# Shaping a minibinder against an Actinomycetota ATP-binding protein

The target, an ATP-binding protein from Actinomycetota or possibly one domain of it: MTCPAERAWCVVVPHQPRGARMARHRLSTELVDTIRPGFLADVVAVLAELVGNSVLHAQPLPGEVIRVAWRHHVEGDTDVVQVRVTDGGGAAPPQVRDTDLDSLDGRGLHIVTALATSWGADRDGLGQSVWAELRAPAGEPTAPPGGATAATDLLARR

The starting design, a 66-residue minibinder: MIELRFRIKKSFRISPREIFWYLTALYAKYSISIEIGRDGSVTFFVDDEDVAREIRRIIRELLRRQ

Predicted starting complex, target first:
Amino acid sequence: MTCPAERAWCVVVPHQPRGARMARHRLSTELVDTIRPGFLADVVAVLAELVGNSVLHAQPLPGEVIRVAWRHHVEGDTDVVQVRVTDGGGAAPPQVRDTDLDSLDGRGLHIVTALATSWGADRDGLGQSVWAELRAPAGEPTAPPGGATAATDLLARR
Amino acid sequence: MIELRFRIKKSFRISPREIFWYLTALYAKYSISIEIGRDGSVTFFVDDEDVAREIRRIIRELLRRQ
Repeated sequence: MTCPAERAWCVVVPHQPRGARMARHRLSTELVDTIRPGFLADVVAVLAELVGNSVLHAQPLPGEVIRVAWRHHVEGDTDVVQVRVTDGGGAAPPQVRDTDLDSLDGRGLHIVTALATSWGADRDGLGQSVWAELRAPAGEPTAPPGGATAATDLLARR
Repeated sequence: MIELRFRIKKSFRISPREIFWYLTALYAKYSISIEIGRDGSVTFFVDDEDVAREIRRIIRELLRRQ
């Protein structure tokens, strides 16, 4: 395998539940042949939580959109995936992100804290981002015929 | 999907990730992806022909200072 050192994607979706579905579907499609199905399911779950929180609790970016990015690389025998969601940030006082994680949405970040090796937040010239990094043992990238396809079908529902 | 291939020195002042992030900000309405090879090869994937043409011009200009 001529392994690229890194692959990264950025997609823009509506700041709405359908945008969350679009993002999950696109990530699944792009990674289904790259990482193991169980790991893909974990990554999709983390992305879903991050995008869901953005849709429910944050302002959109200009154009009523959010930006969803992910990247993949291999470190030794470990697949590493980072996901990142960028939005306009909270409309309410911005304590959501750095003063009271338990109070804010401990439920909303439950999946991230359970599955990610690290996560964080930052702000750049585009907006407010939340990111999460997941790691799993690398394996044969070809998924069993049923796994990734089934997840893709569920995520593509509209 | 249009592939745009470049070679970017590791010592170059702007990393491929920074270029990627900048382009995704500049063309926020479009889907862009990147593959970064260990040999300095960089491939951008762009789903719009006009945007791909503009990105190629921008990156070529950036790399002339390499």

The site centers on the target strand from A5 to V12, with target R26, R67, A69, R71 and L126 nearby. The binder's second strand pairs with it through backbone hydrogen bonds from I32, I34 and I36, while the binder's first helix lays F20, W21 and T24 against the target's sheet. All structures and binding effects here are computed, and experiments might show something different.

Each mutant is made from, and compared with, the best design so far.

## The paired strand and the loop before it

The first mutant changes Y to H at position 30 and E to D at position 35. Computed binding goes up, and both changes are kept. Binder D35 retains the salt bridge and packing with target R7, and the shorter side chain also rests against target P4. H30 only grazes target C10 and V12. A snugger fit at 35 is a plausible cause, though neither change is tested alone.

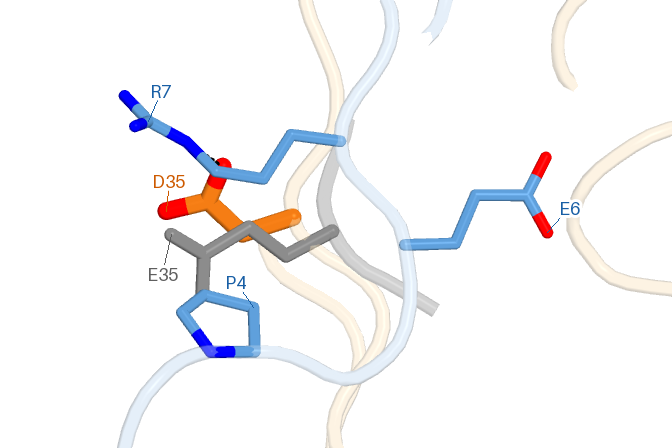
E to D at position 35, with the old side chain in gray, the new one in orange, and target P4, E6 and R7 in blue. These views use one predicted model apiece and draw its polar contacts as dashes; some don't hold up in repeat predictions, and the text doesn't count them.

Changing S to D at position 33 and I to G at position 34 is predicted to be very harmful. Binder S33 lies against target W9, and I34 against A8, but the mutant cannot be placed reliably. Glycine removes a packing side chain and loosens the backbone, which may undo the strand pairing.

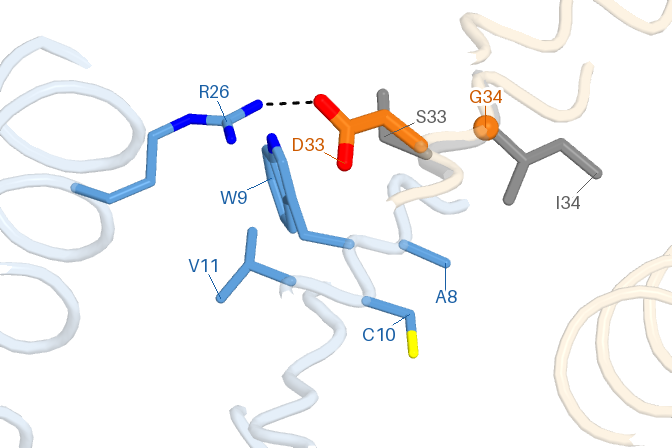
S to D at position 33 and I to G at position 34, near target A8, W9 and C10.

With I to Y at position 34 alone, computed binding goes down. Again no dependable complex emerges. The space beside target A8 may suit a branched aliphatic side chain better than a large ring.

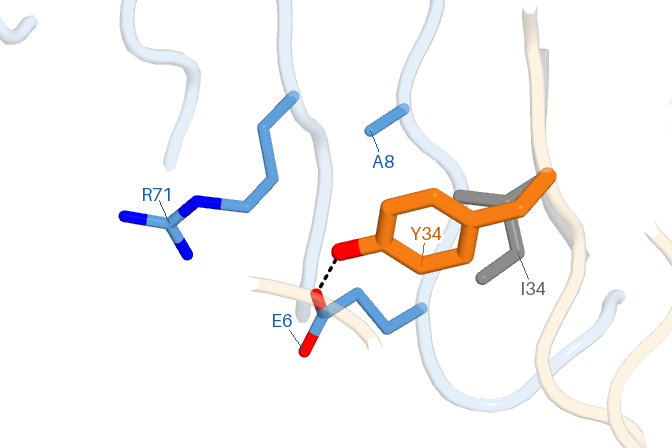
I to Y at position 34, with target E6, A8 and R71.

Changing S to D at position 31 is computed to be favorable, and it carries forward. Like serine, aspartate sits against target V11 and hydrogen-bonds to the backbone of V12. Its negative charge adds a salt bridge to target R26, the likely source of the gain.

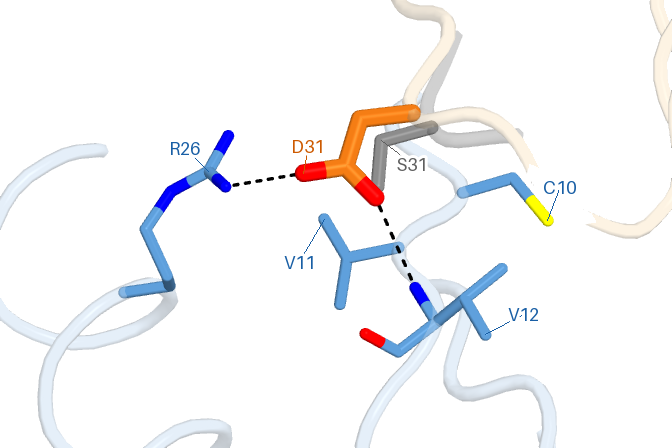
S to D at position 31, beside target V11, V12 and R26.

## The helix face and its neighbors

When F to L at position 20 accompanies D to T at position 35, computed binding goes down sharply. Binder F20 covers target A8 and W9, and D35 pairs with target R7, whereas the mutant's placement is uncertain. Losing the aromatic surface, the charge or both could be responsible.

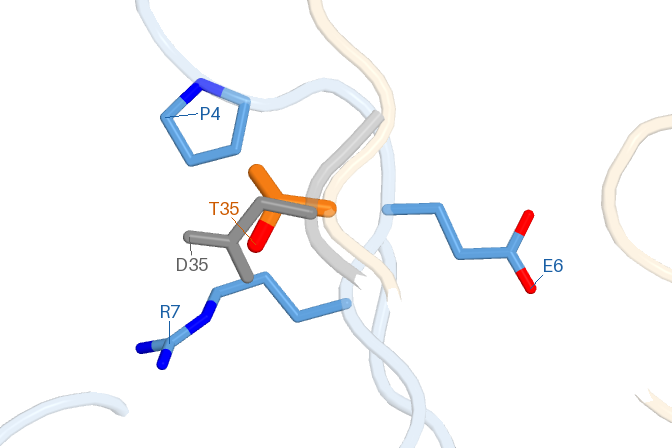
D to T at position 35, near target P4, E6 and R7.

Combining A to P at position 28 with T to I at position 43 is predicted to be helpful, so both stay. Proline, like alanine, only brushes target V12 and R67, but it may stiffen the loop. On the binder's third strand, I43 packs against target M1, where threonine had no lasting contact. Binder D35 now reaches that methionine too.

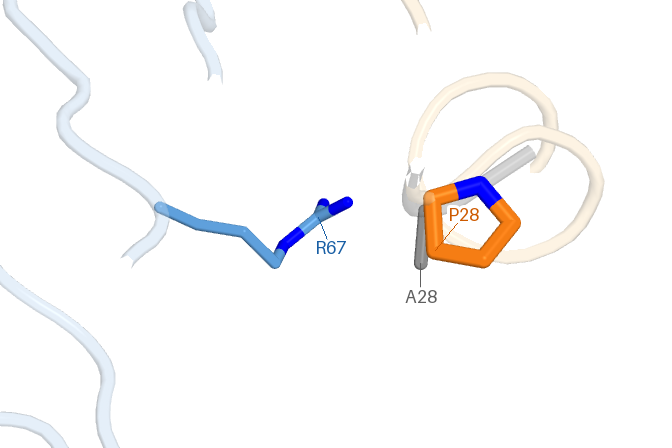
A to P at position 28, near target R67.

Changing A to G at position 25 is predicted to be harmless but brings no gain, and the mutant is set aside. Alanine's packing against target L126 gives way to faint contact with L126 and R67, suggesting that its methyl group contributes little.

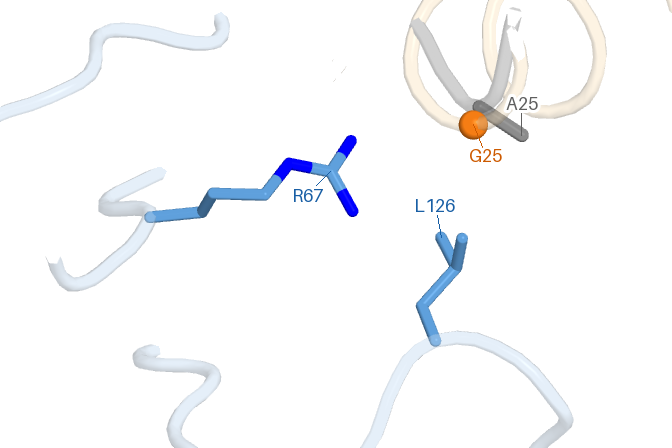
A to G at position 25, with target R67 and L126.

The next mutant joins I to M at position 14, A to G at position 25 and Y to F at position 27. Computed binding goes up, and all three are adopted. The contacts do not explain why: position 14 has no stable target contact either way, F27 loses tyrosine's light touch on target R67, and G25 again loosens contact with L126. Since glycine alone is neutral, the gain probably involves one or both of the other changes.

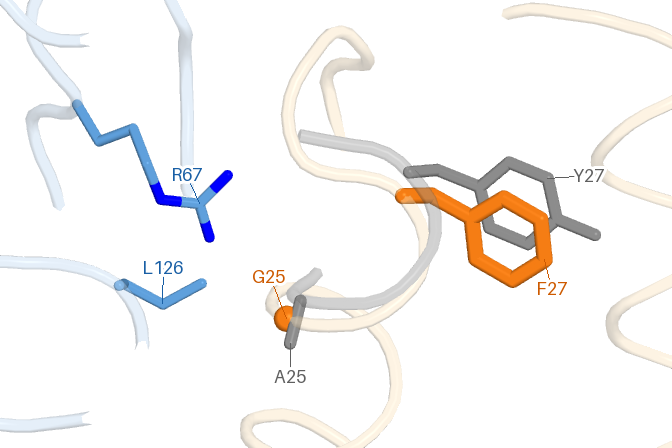
A to G at position 25 and Y to F at position 27, near target R67 and L126.

Changing P to A at position 28 and I to T at position 43 is computed to be unfavorable. This reversal removes the packing of position 43 on target M1 and leaves A28 just grazing target V12. It supports the earlier pair without separating their contributions.

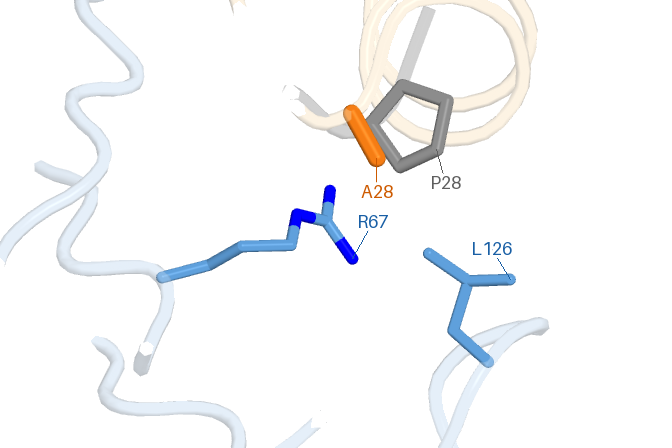
P to A at position 28, with target R67 and L126.

## The strand and its two ends

With I to V at position 34 and D to G at position 35, computed binding goes far down, and no trustworthy arrangement is found. Valine offers target A8 less surface, while glycine cannot form the salt bridge to target R7 and is a poor strand former. Either could weaken the pairing.

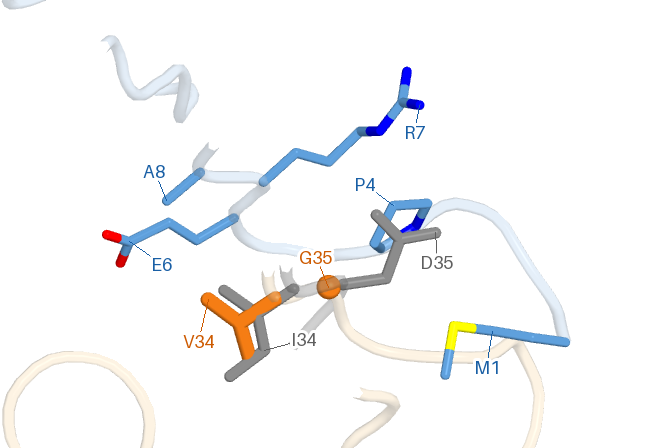
I to V at position 34 and D to G at position 35, with the mutant laid onto the earlier pose near target P4, R7 and A8.

Changing D to L at position 31 is predicted to be harmful. Leucine loses aspartate's contacts with target V11, V12 and R26 and merely skims C10. Binder R17 and W21 gain packing on target E6 and R67, respectively, but this apparently cannot replace the polar anchor.

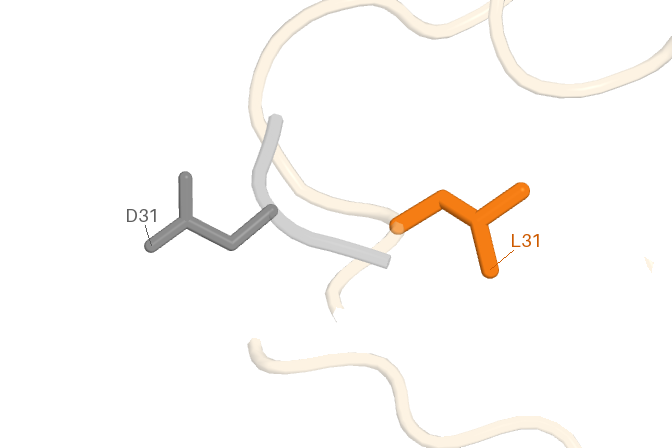
D to L at position 31, with the old binder laid onto the new pose.

Changing M to Q at position 1 and R to M at position 38 leaves computed binding about level, and neither is kept. Binder position 1 stays in marginal contact with target R26, while position 38 eases away from target A5. That packing seems to matter little.

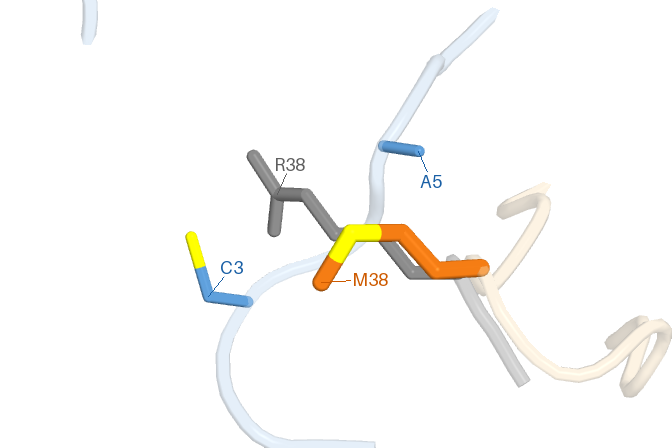
R to M at position 38, near target C3 and A5.

## The helix and the following loop

Pairing E to R at position 18 with T to S at position 24 is computed to be strongly unfavorable. The contacts offer no explanation: S24 keeps threonine's packing on target C10 and hydrogen bonds to R67, and position 18 has no steady partner before or after. The charge reversal or the lost methyl group may act less directly.

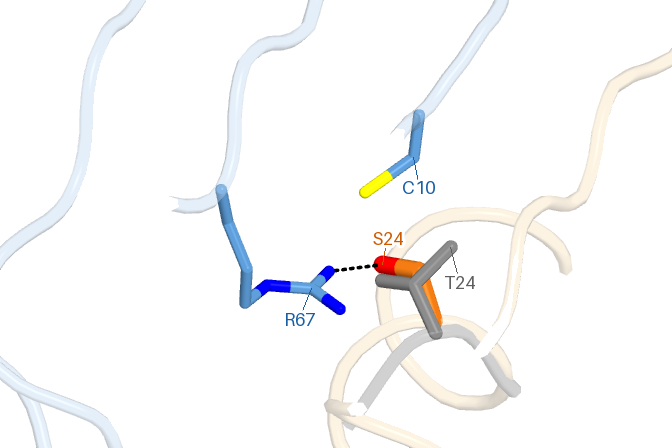
T to S at position 24, beside target C10 and R67.

After P to L at position 28 and D to Y at position 31, computed binding goes down steeply. L28 packs against target L126, Y31 lies on target V11 and R26 and hydrogen-bonds to E30, and binder W21 gains contact with target R67. However, the R26 salt bridge, the bond to the V12 backbone and proline's rigidity are gone, and these losses may outweigh the added contacts.

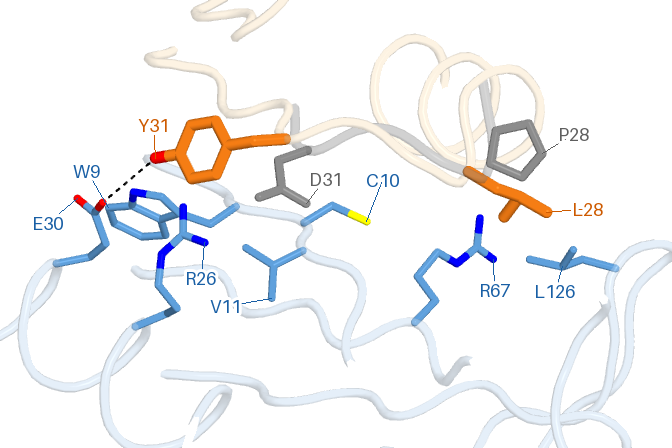
P to L at position 28 and D to Y at position 31, with target V11, R26, E30 and L126.

## The periphery and the interface rim

Changing V to T at position 46 and D to E at position 47 is predicted to be helpful, giving a new best design so far. Neither position holds a target contact before or after, so the interface does not account for the gain.

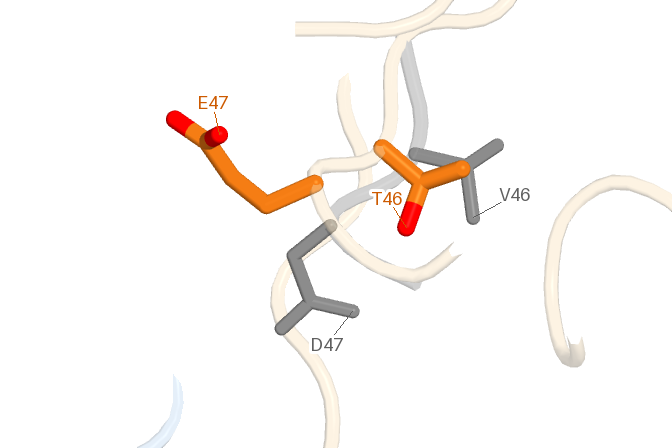
V to T at position 46 and D to E at position 47 on the binder.

With K to R at position 29 and D to E at position 31, computed binding goes down. R29 adds only a glancing contact with target G63. E31 keeps the packing on target V11 and the salt bridge to R26 but loses the hydrogen bond to the V12 backbone. Length may therefore matter here as well as charge, although R29 could share the blame.

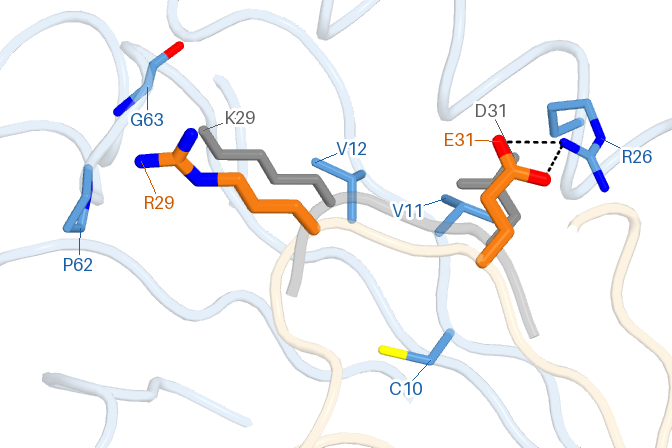
K to R at position 29 and D to E at position 31, near target V12, R26, P62 and G63.

Changing G to Y at position 25 and I to Y at position 36 is predicted to be very harmful. Y25 gains packing on target G125 and L126, but Y36 loses the backbone hydrogen bonds to target A5 and E6. Binder D35 and R38 also lose their packing on target P4 and A5, suggesting that added bulk pries this end of the strand away.

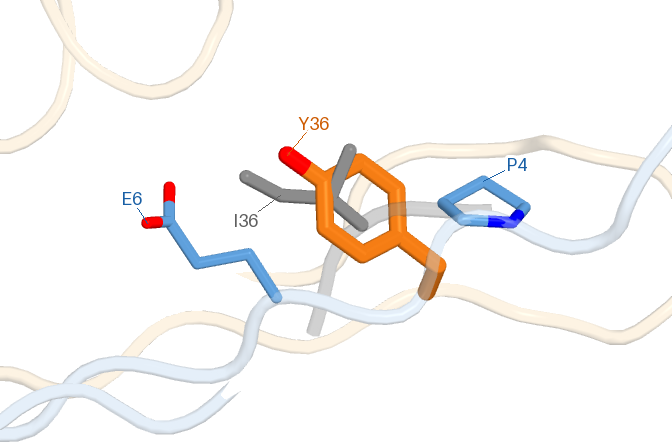
I to Y at position 36 near target P4 and E6, with the old binder laid onto the new pose.

## The whole interface

The best design overall: MIELRFRIKKSFRMSPREIFWYLTGLFPKHDISIDIGRDGSVIFFTEDEDVAREIRRIIRELLRRQ

It carries M14, G25, F27, P28, H30, D31, D35, I43, T46 and E47. Its computed binding is far better than the starting design's, and its interface is predicted with confidence.

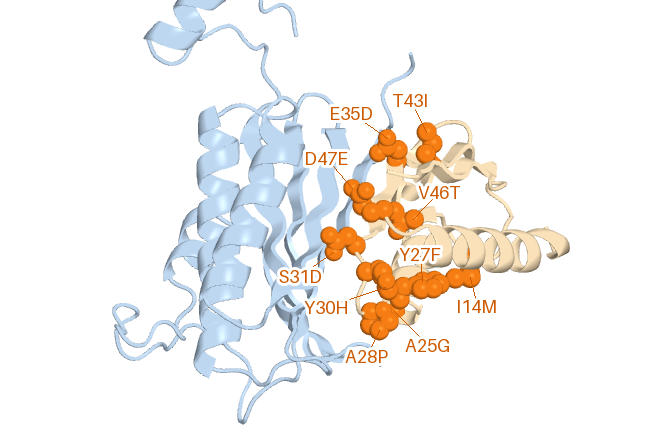
The final complex, with the target in pale blue, the binder in pale orange and side chains that differ from the start as orange spheres.

The predictions favor a binder strand whose I32, I34 and I36 pair with the target backbone, flanked by short acidic side chains: D31 for target R26 and the V12 backbone, and D35 for target R7. On the binder helix, the favored design keeps aromatic F20 over target A8 to C10 and W21 over A69 and R84, with T24 hydrogen-bonding to target R67 and R17 forming a salt bridge with target E6. Proline at 28 and isoleucine at 43 are favored as a pair.

The predictions argue most directly against leucine at 31 and tyrosine at 34. Combined changes also caution against glycine in the paired strand, a bulky ring at 36, longer side chains at 31, loss of the acid at 35, and trimming F20 or T24.